# Nanobody substitutions at the surface of a Bundooravirus histone-like protein

A methionine, its flexible hydrophobic side chain projecting from a β-strand, marked the site on the Bundooravirus histone-like protein that the starting nanobody (VHH) occupied. All structures and effects on binding described here were computed rather than measured.

Target sequence: MAKYITRQITQTKVEAHIVKMNEDGTMIAEPIEPIVLEGNVSADKAQQKLNQLRKGDSPATVSKVEPTTDYYRMETTKFAELGEKIEAPEKTEQAV

Starting nanobody: EVQLVESGGGLVQAGGSLRLSCVASGITVREALMAWYRQPPGNERDWVATIFYSFTKLADSVKGRFTVSRDNAKNTLYLQMNSLEPEDTATYYCWDAQNNIWGQGTLVTVSS

In silico complex, binder last:
Amino acid sequence: MAKYITRQITQTKVEAHIVKMNEDGTMIAEPIEPIVLEGNVSADKAQQKLNQLRKGDSPATVSKVEPTTDYYRMETTKFAELGEKIEAPEKTEQAV
Amino acid sequence: EVQLVESGGGLVQAGGSLRLSCVASGITVREALMAWYRQPPGNERDWVATIFYSFTKLADSVKGRFTVSRDNAKNTLYLQMNSLEPEDTATYYCWDAQNNIWGQGTLVTVSS
Repeated sequence: MAKYITRQITQTKVEAHIVKMNEDGTMIAEPIEPIVLEGNVSADKAQQKLNQLRKGDSPATVSKVEPTTDYYRMETTKFAELGEKIEAPEKTEQAV
Repeated sequence: EVQLVESGGGLVQAGGSLRLSCVASGITVREALMAWYRQPPGNERDWVATIFYSFTKLADSVKGRFTVSRDNAKNTLYLQMNSLEPEDTATYYCWDAQNNIWGQGTLVTVSS
């Protein structure tokens, strides 16, 4: 008989921009493809990680970090598989 | 409606210092791509400094002498100008790049 647990996954979406100067001396901030980091990541740490990932490319400046937490119903016998996504638990969770 | 108001200009001797302020309304300076420009008499506007979140950049001609910063609580952008030279004489403008809004400018005159 299969057994299930609730797994909590937290990720942080990181939005960033490249600041460019036009030939006329005006400037724009162009968005780049957002990245997703594991856990709840602060803007400062996101900037450090982004700098590492973009070594050798045009530097990008973090403009927003958006942490989200999702909950999954995971079958205990299927290691490394995320199960069905569920709604957040309403009450204080119990250890399973 | 975005509005930018510069202040702090004046007459100063070479080697002196001034701090310019740009008070913004209608935008949040913490999130804005903003810059300082200057227009010397009879010349075109030249870029001086840019700020966007943690990004700052200064024109080569003012590096080591000028600093750009902001006070988010006062919604104000600053330009600290040190070791002023007669060539820094200009009207200084604050600019909001995203809305393409300019302030009215503040005159800085550096006497030799």

Residues were numbered sequentially along each chain, not by an antibody scheme. The methionine, target M27, was contacted by nanobody L33 in CDR1, W47 in the framework, T50 in CDR2 and W95 in CDR3. Nanobody Y37 hydrogen-bonded to the backbone of target G25. Alongside, CDR2 residues F52, Y53 and F55 together covered target strand residues H17, V19, A29, T61 and S63. Each step made substitutions in the best design so far and was compared with it.

## CDR2 and the target strands

In step 1, Y53R+S54L was predicted to be detrimental to binding. Nanobody Y53 had rested against target S63, while S54 had only grazed Q47 and T61. The variant could not be placed reliably on the target. Trading a ring for a flexible, charged chain may have been costly, but the added bulk at 54 could also have been responsible.

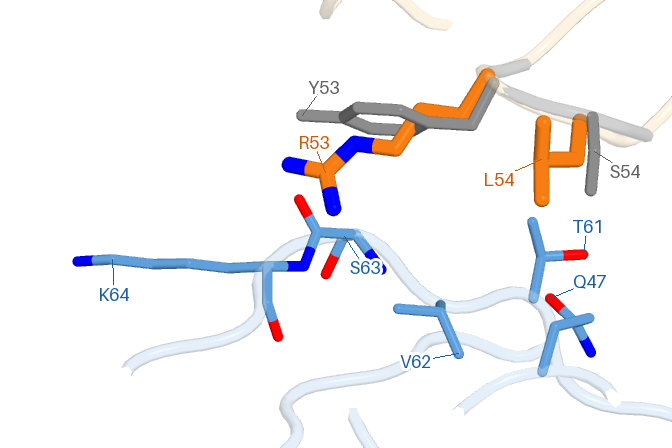
Y53R+S54L laid onto the earlier pose near target Q47, T61 and S63, with old side chains gray, new ones orange and target residues blue. These views use one predicted model apiece and draw its polar contacts as dashes; a bond that most other predictions lack is treated as absent in the text.

In step 2, the modelled interaction of the F52S variant lost a great deal of strength. The nanobody's phenyl ring had spanned target H17, V19, A29 and T61, and with serine no dependable binding geometry emerged. A small polar side chain probably could not cover this broad, partly hydrophobic patch.

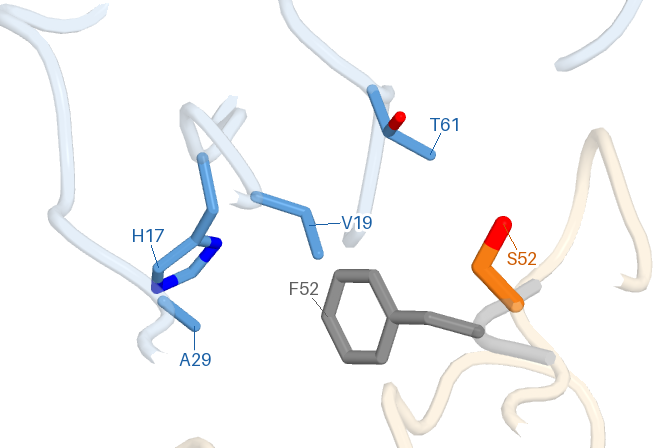
F52S beside target H17, V19, A29 and T61.

## CDR loops around target M27, V19 and T61

In step 3, grafting A97S onto the starting design improved its predicted grip on the target. In CDR3, alanine had only brushed target M27, whereas serine hydrogen-bonded to that residue's backbone. An exposed strand backbone offers polar partners, and a hydroxyl apparently reached one with little added bulk. A97S was carried forward.

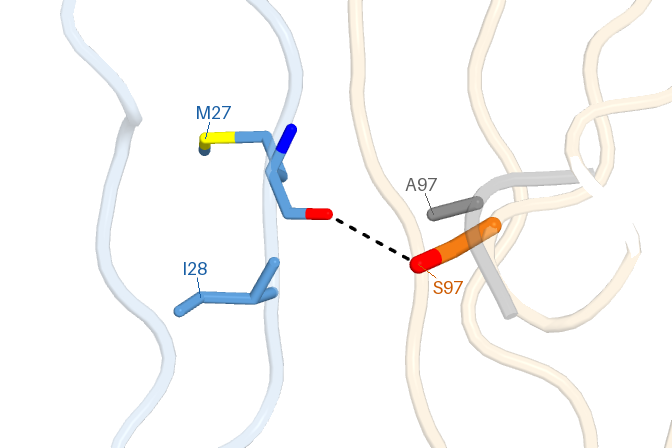
A97S beside target M27 and I28.

In step 4, binding was computed for F52S+S54G, which hurt it severely. The substitutions removed the ring over target H17, V19, A29 and T61 and the serine that skimmed Q47 and T61, and no reliable pose was found. F52S had been similarly damaging alone, so the loss said little about glycine at 54.

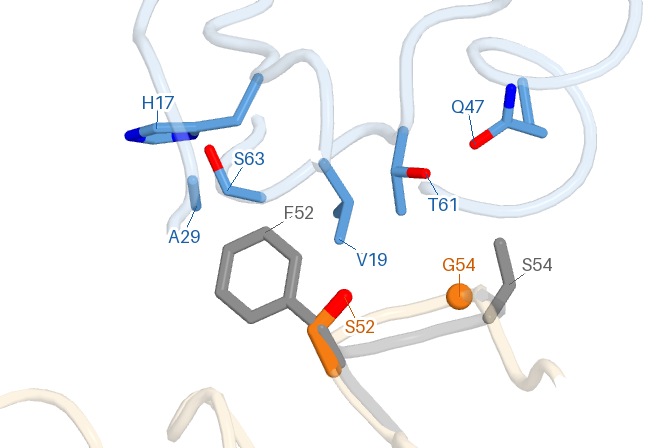
F52S+S54G laid onto the earlier pose near target H17, V19, A29, Q47 and T61.

In step 5, L33I+S97A was detrimental as far as predicted binding went. Nanobody L33 had nestled among target V19, M27, I28 and A29, and the variant's position on the target was uncertain. Reverting to alanine removed the hydroxyl that had bonded to the M27 backbone, which could have sufficed for the loss. The share due to isoleucine was not isolated.

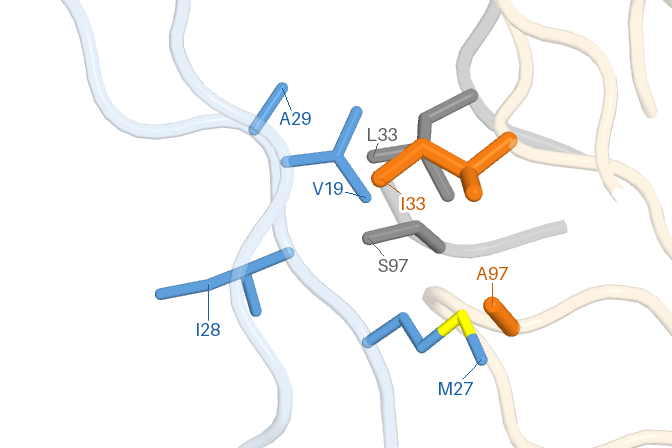
L33I+S97A beside target V19, M27, I28 and A29.

In step 6, the computed interaction of the Y53F+F55Y variant gained strength over the best design so far. Nanobody Y53, which by then also hydrogen-bonded to the backbone of target S63, gave up that bond as phenylalanine but still lay against S63. Y55 covered target V19 and T61 just as F55 had. These contacts did not explain the gain, although they suggested that the hydroxyl at 53 was dispensable. Both substitutions were kept.

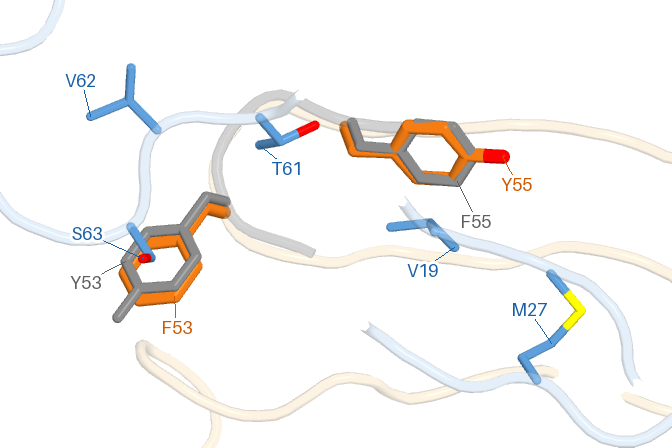
Y53F+F55Y beside target V19, T61 and S63.

In step 7, adding F52Y+S54Y tightened the nanobody's predicted hold. Y52 retained the contacts with target H17, V19, A29 and T61, and its backbone hydrogen-bonded to T61. Where S54 had hardly reached the target, Y54 lay against V62 and helix residues A43, D44 and Q47. It hydrogen-bonded to both the side chain and backbone of D44, and through its own backbone to T61.

Neighbouring nanobody residues also engaged further: F53 reached target T61 and V62, and the Y55 backbone bonded to T61. A long ring with a polar tip seemed well suited to bridging strand and helix, although this step could not divide the credit between the tyrosines. Both were carried forward.

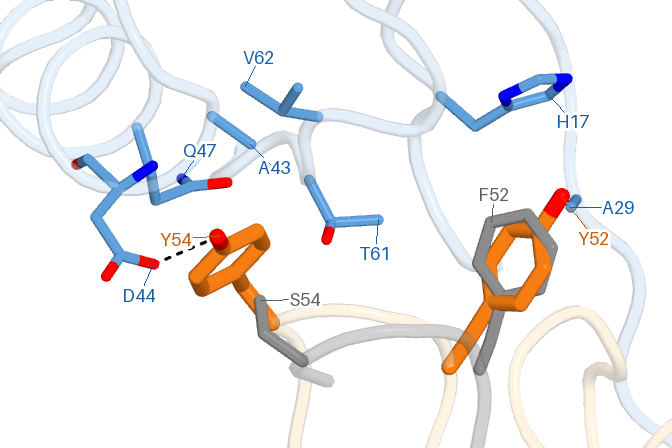
F52Y+S54Y beside target H17, A29, A43, D44, Q47, T61 and V62.

## Loop positions outside the contact surface

In step 8, binding was modelled for A32S+M34L, which weakened it. Neither CDR1 position made lasting contact with the target before or after, so direct contacts offered no explanation. Both flank nanobody L33, and an indirect effect on its placement was possible. The pair was not retained.

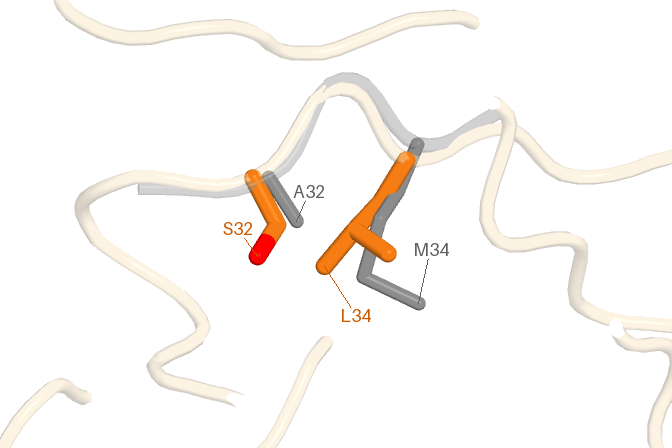
A32S+M34L, with no target residue close enough to be drawn.

In step 9, L58S was essentially neutral for predicted binding. Neither leucine nor serine at this CDR2 position engaged the target consistently, which probably explained why a smaller, more polar side chain mattered so little. L58 stayed in place.

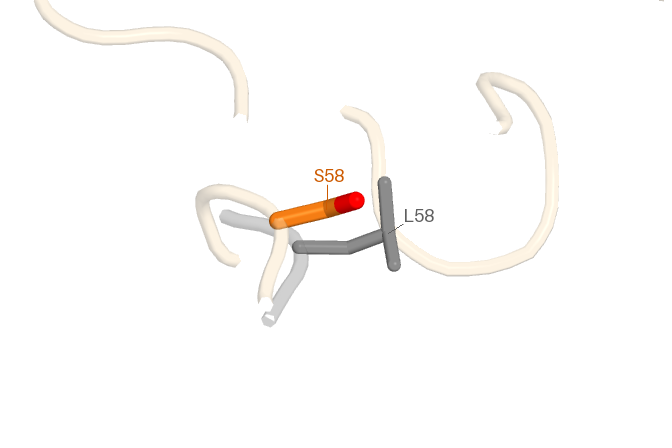
L58S, with no target residue close enough to be drawn.

In step 10, the modelled interaction of the Q98K variant kept roughly the strength of the best design so far. Although next to nanobody S97, this CDR3 position had no persistent contact as glutamine or lysine. The added positive charge apparently found no partner, and Q98 was retained.

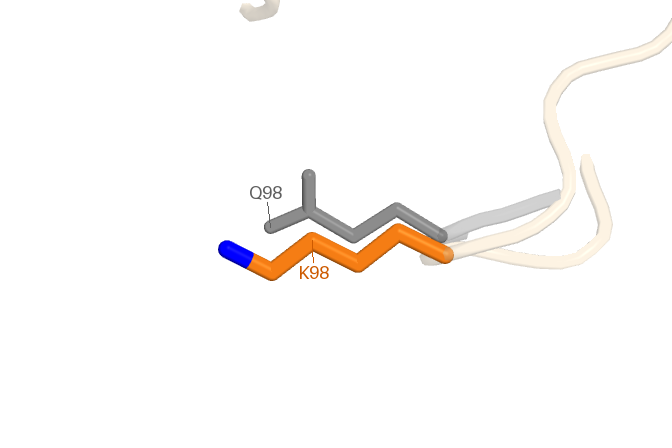
Q98K, with no target residue close enough to be drawn.

## CDR2 between the strands and the helix

In step 11, grafting T50Y+Y54V onto the best design so far greatly loosened its predicted grip. Nanobody Y50 reached target V19 in addition to M27, but V54 only skimmed Q47, giving up the contacts with A43, D44 and V62 and the hydrogen bonds of Y54. Elsewhere, nanobody Y52 exchanged its backbone bond to T61 for a bond to H17, F53 left V62, and Y55 shifted from V19 to P59. Valine was probably too short to reach across to the helix, though the bulkier residue at 50 may also have displaced the loop.

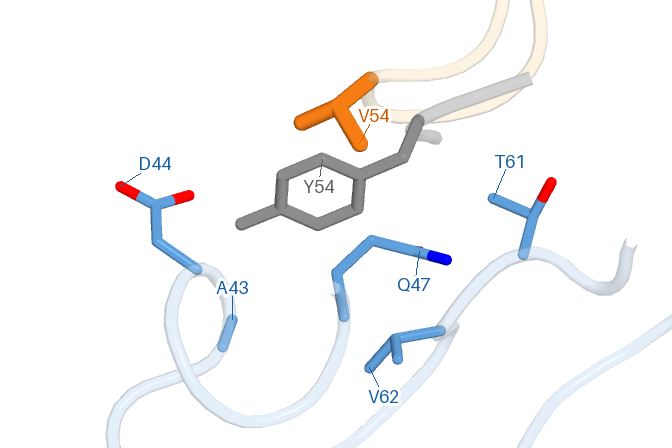
Y54V beside target A43, D44, Q47, T61 and V62.

In step 12, binding was computed for Y55V, which hurt it badly. Nanobody Y55 had covered target V19 and T61 and bonded to T61 through its backbone, but the valine variant yielded no trustworthy pose. Phenylalanine and tyrosine had both been accommodated here, suggesting that a ring's broad face mattered more than hydrophobicity alone.

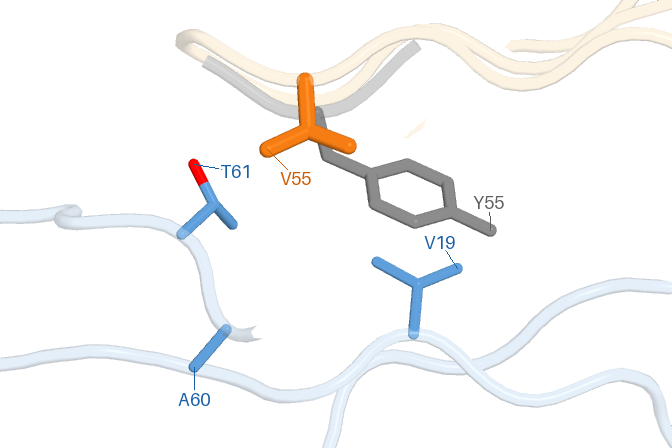
Y55V laid onto the earlier pose near target V19, A60 and T61.

In step 13, Y54K was predicted to be highly detrimental. The tyrosine had contacted target A43, D44, Q47 and V62, and its replacement left the complex poorly defined. Lysine could in principle pair with the acidic D44, but charge apparently did not make up for a rigid ring and its hydroxyl.

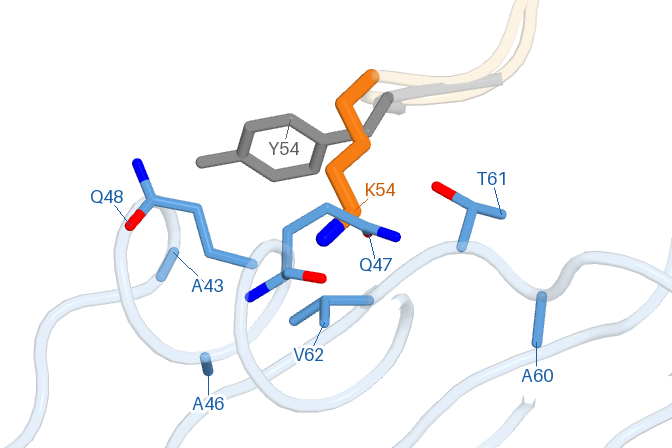
Y54K laid onto the earlier pose near target A43, Q47, T61 and V62.

In step 14, the predicted interaction of the Y52H variant lost much of its strength. Nanobody Y52 had lain across target H17, V19, A29 and T61, and no reliable placement was obtained with histidine. Together with F52S, this suggested a need for a large, mostly nonpolar ring. The smaller, more polar imidazole seemed inadequate despite being aromatic.

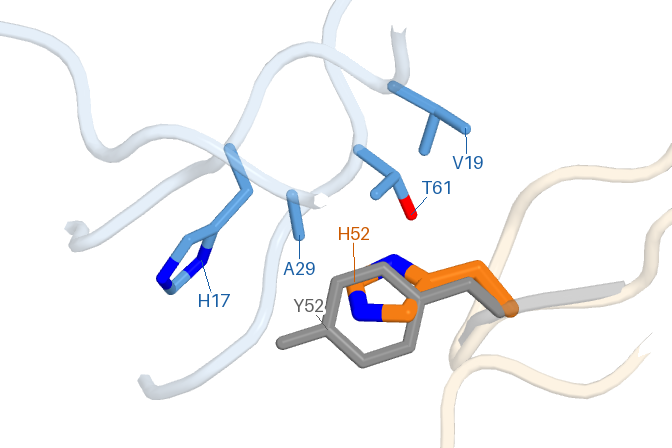
Y52H laid onto the earlier pose near target H17, V19, A29 and T61.

In step 15, introducing L33I+Y54F loosened the modelled grip. Nanobody I33 kept contact with target M27 but lost V19, I28 and A29, perhaps because isoleucine branches closer to the backbone. F54 preserved the ring contacts and the backbone bond to T61 but, lacking a hydroxyl, made no hydrogen bonds to D44. Nanobody Y37 also lost target G25, and Y52 its bond to T61, while W47, T50 and Y52 picked up G25, M21 and M27, respectively. Either substitution could have caused the decline.

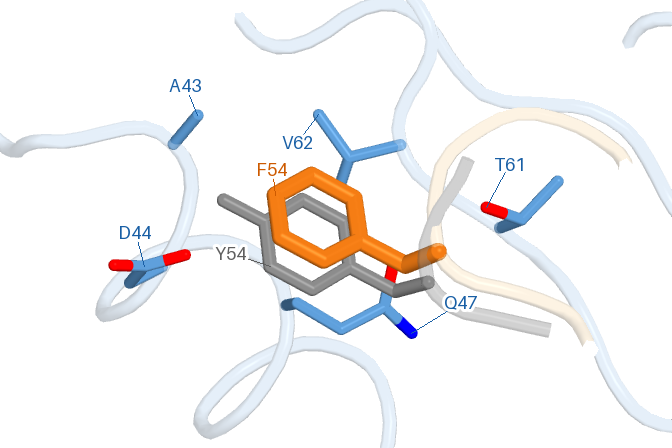
Y54F beside target A43, D44, Q47, T61 and V62.

In step 16, binding was modelled for Y54N, which weakened it sharply. In place of the tyrosine's fit against the target helix and V62, no credible pose was found. Asparagine can form hydrogen bonds, but was probably too short to reach D44 and offered little nonpolar surface. Serine had allowed a pose in earlier designs, however, so lost contacts may not have been the whole explanation.

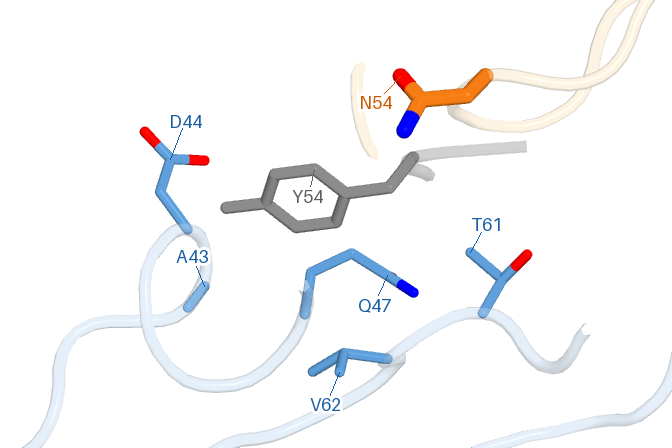
Y54N beside target A43, D44, Q47, T61 and V62.

## The whole interface

The best design overall came from step 7 and carried F52Y+Y53F+S54Y+F55Y+A97S. It was predicted to bind far better than the starting nanobody, with moderate confidence in the modelled interface.

Final nanobody: EVQLVESGGGLVQAGGSLRLSCVASGITVREALMAWYRQPPGNERDWVATIYFYYTKLADSVKGRFTVSRDNAKNTLYLQMNSLEPEDTATYYCWDSQNNIWGQGTLVTVSS

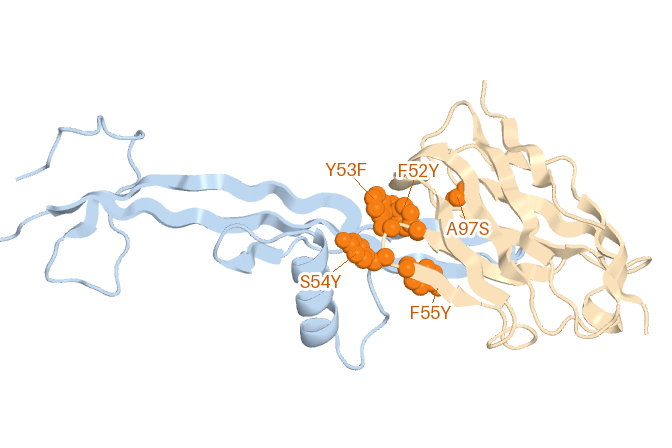
The final complex, with the target pale blue, the nanobody pale orange and side chains that differ from the start as orange spheres.

The predictions favored a run of aromatic side chains in CDR2. Nanobody position 52 called for phenylalanine or tyrosine over target H17, V19, A29 and T61, and position 55 for a similar ring over V19 and T61. Phenylalanine at 53 lay along target T61 to S63. Tyrosine fared best at 54, where its ring met the helix and its hydroxyl could bond to D44. Around target M27, the favored design kept L33, T50 and W95, supported by framework Y37 and W47, and used a small hydroxyl at 97 to engage the target backbone.

The predictions disfavored serine or histidine at 52, lysine or asparagine at 54, and valine at 55. Y53R, T50Y, L33I and the changes at 32 and 34 appeared only in unfavorable pairs and warranted more tentative caution, while the substitutions tried at 58 and 98 made little difference. Above all, the modelled target favored broad rings along its strands, with hydroxyls placed where a backbone group or D44 could receive them.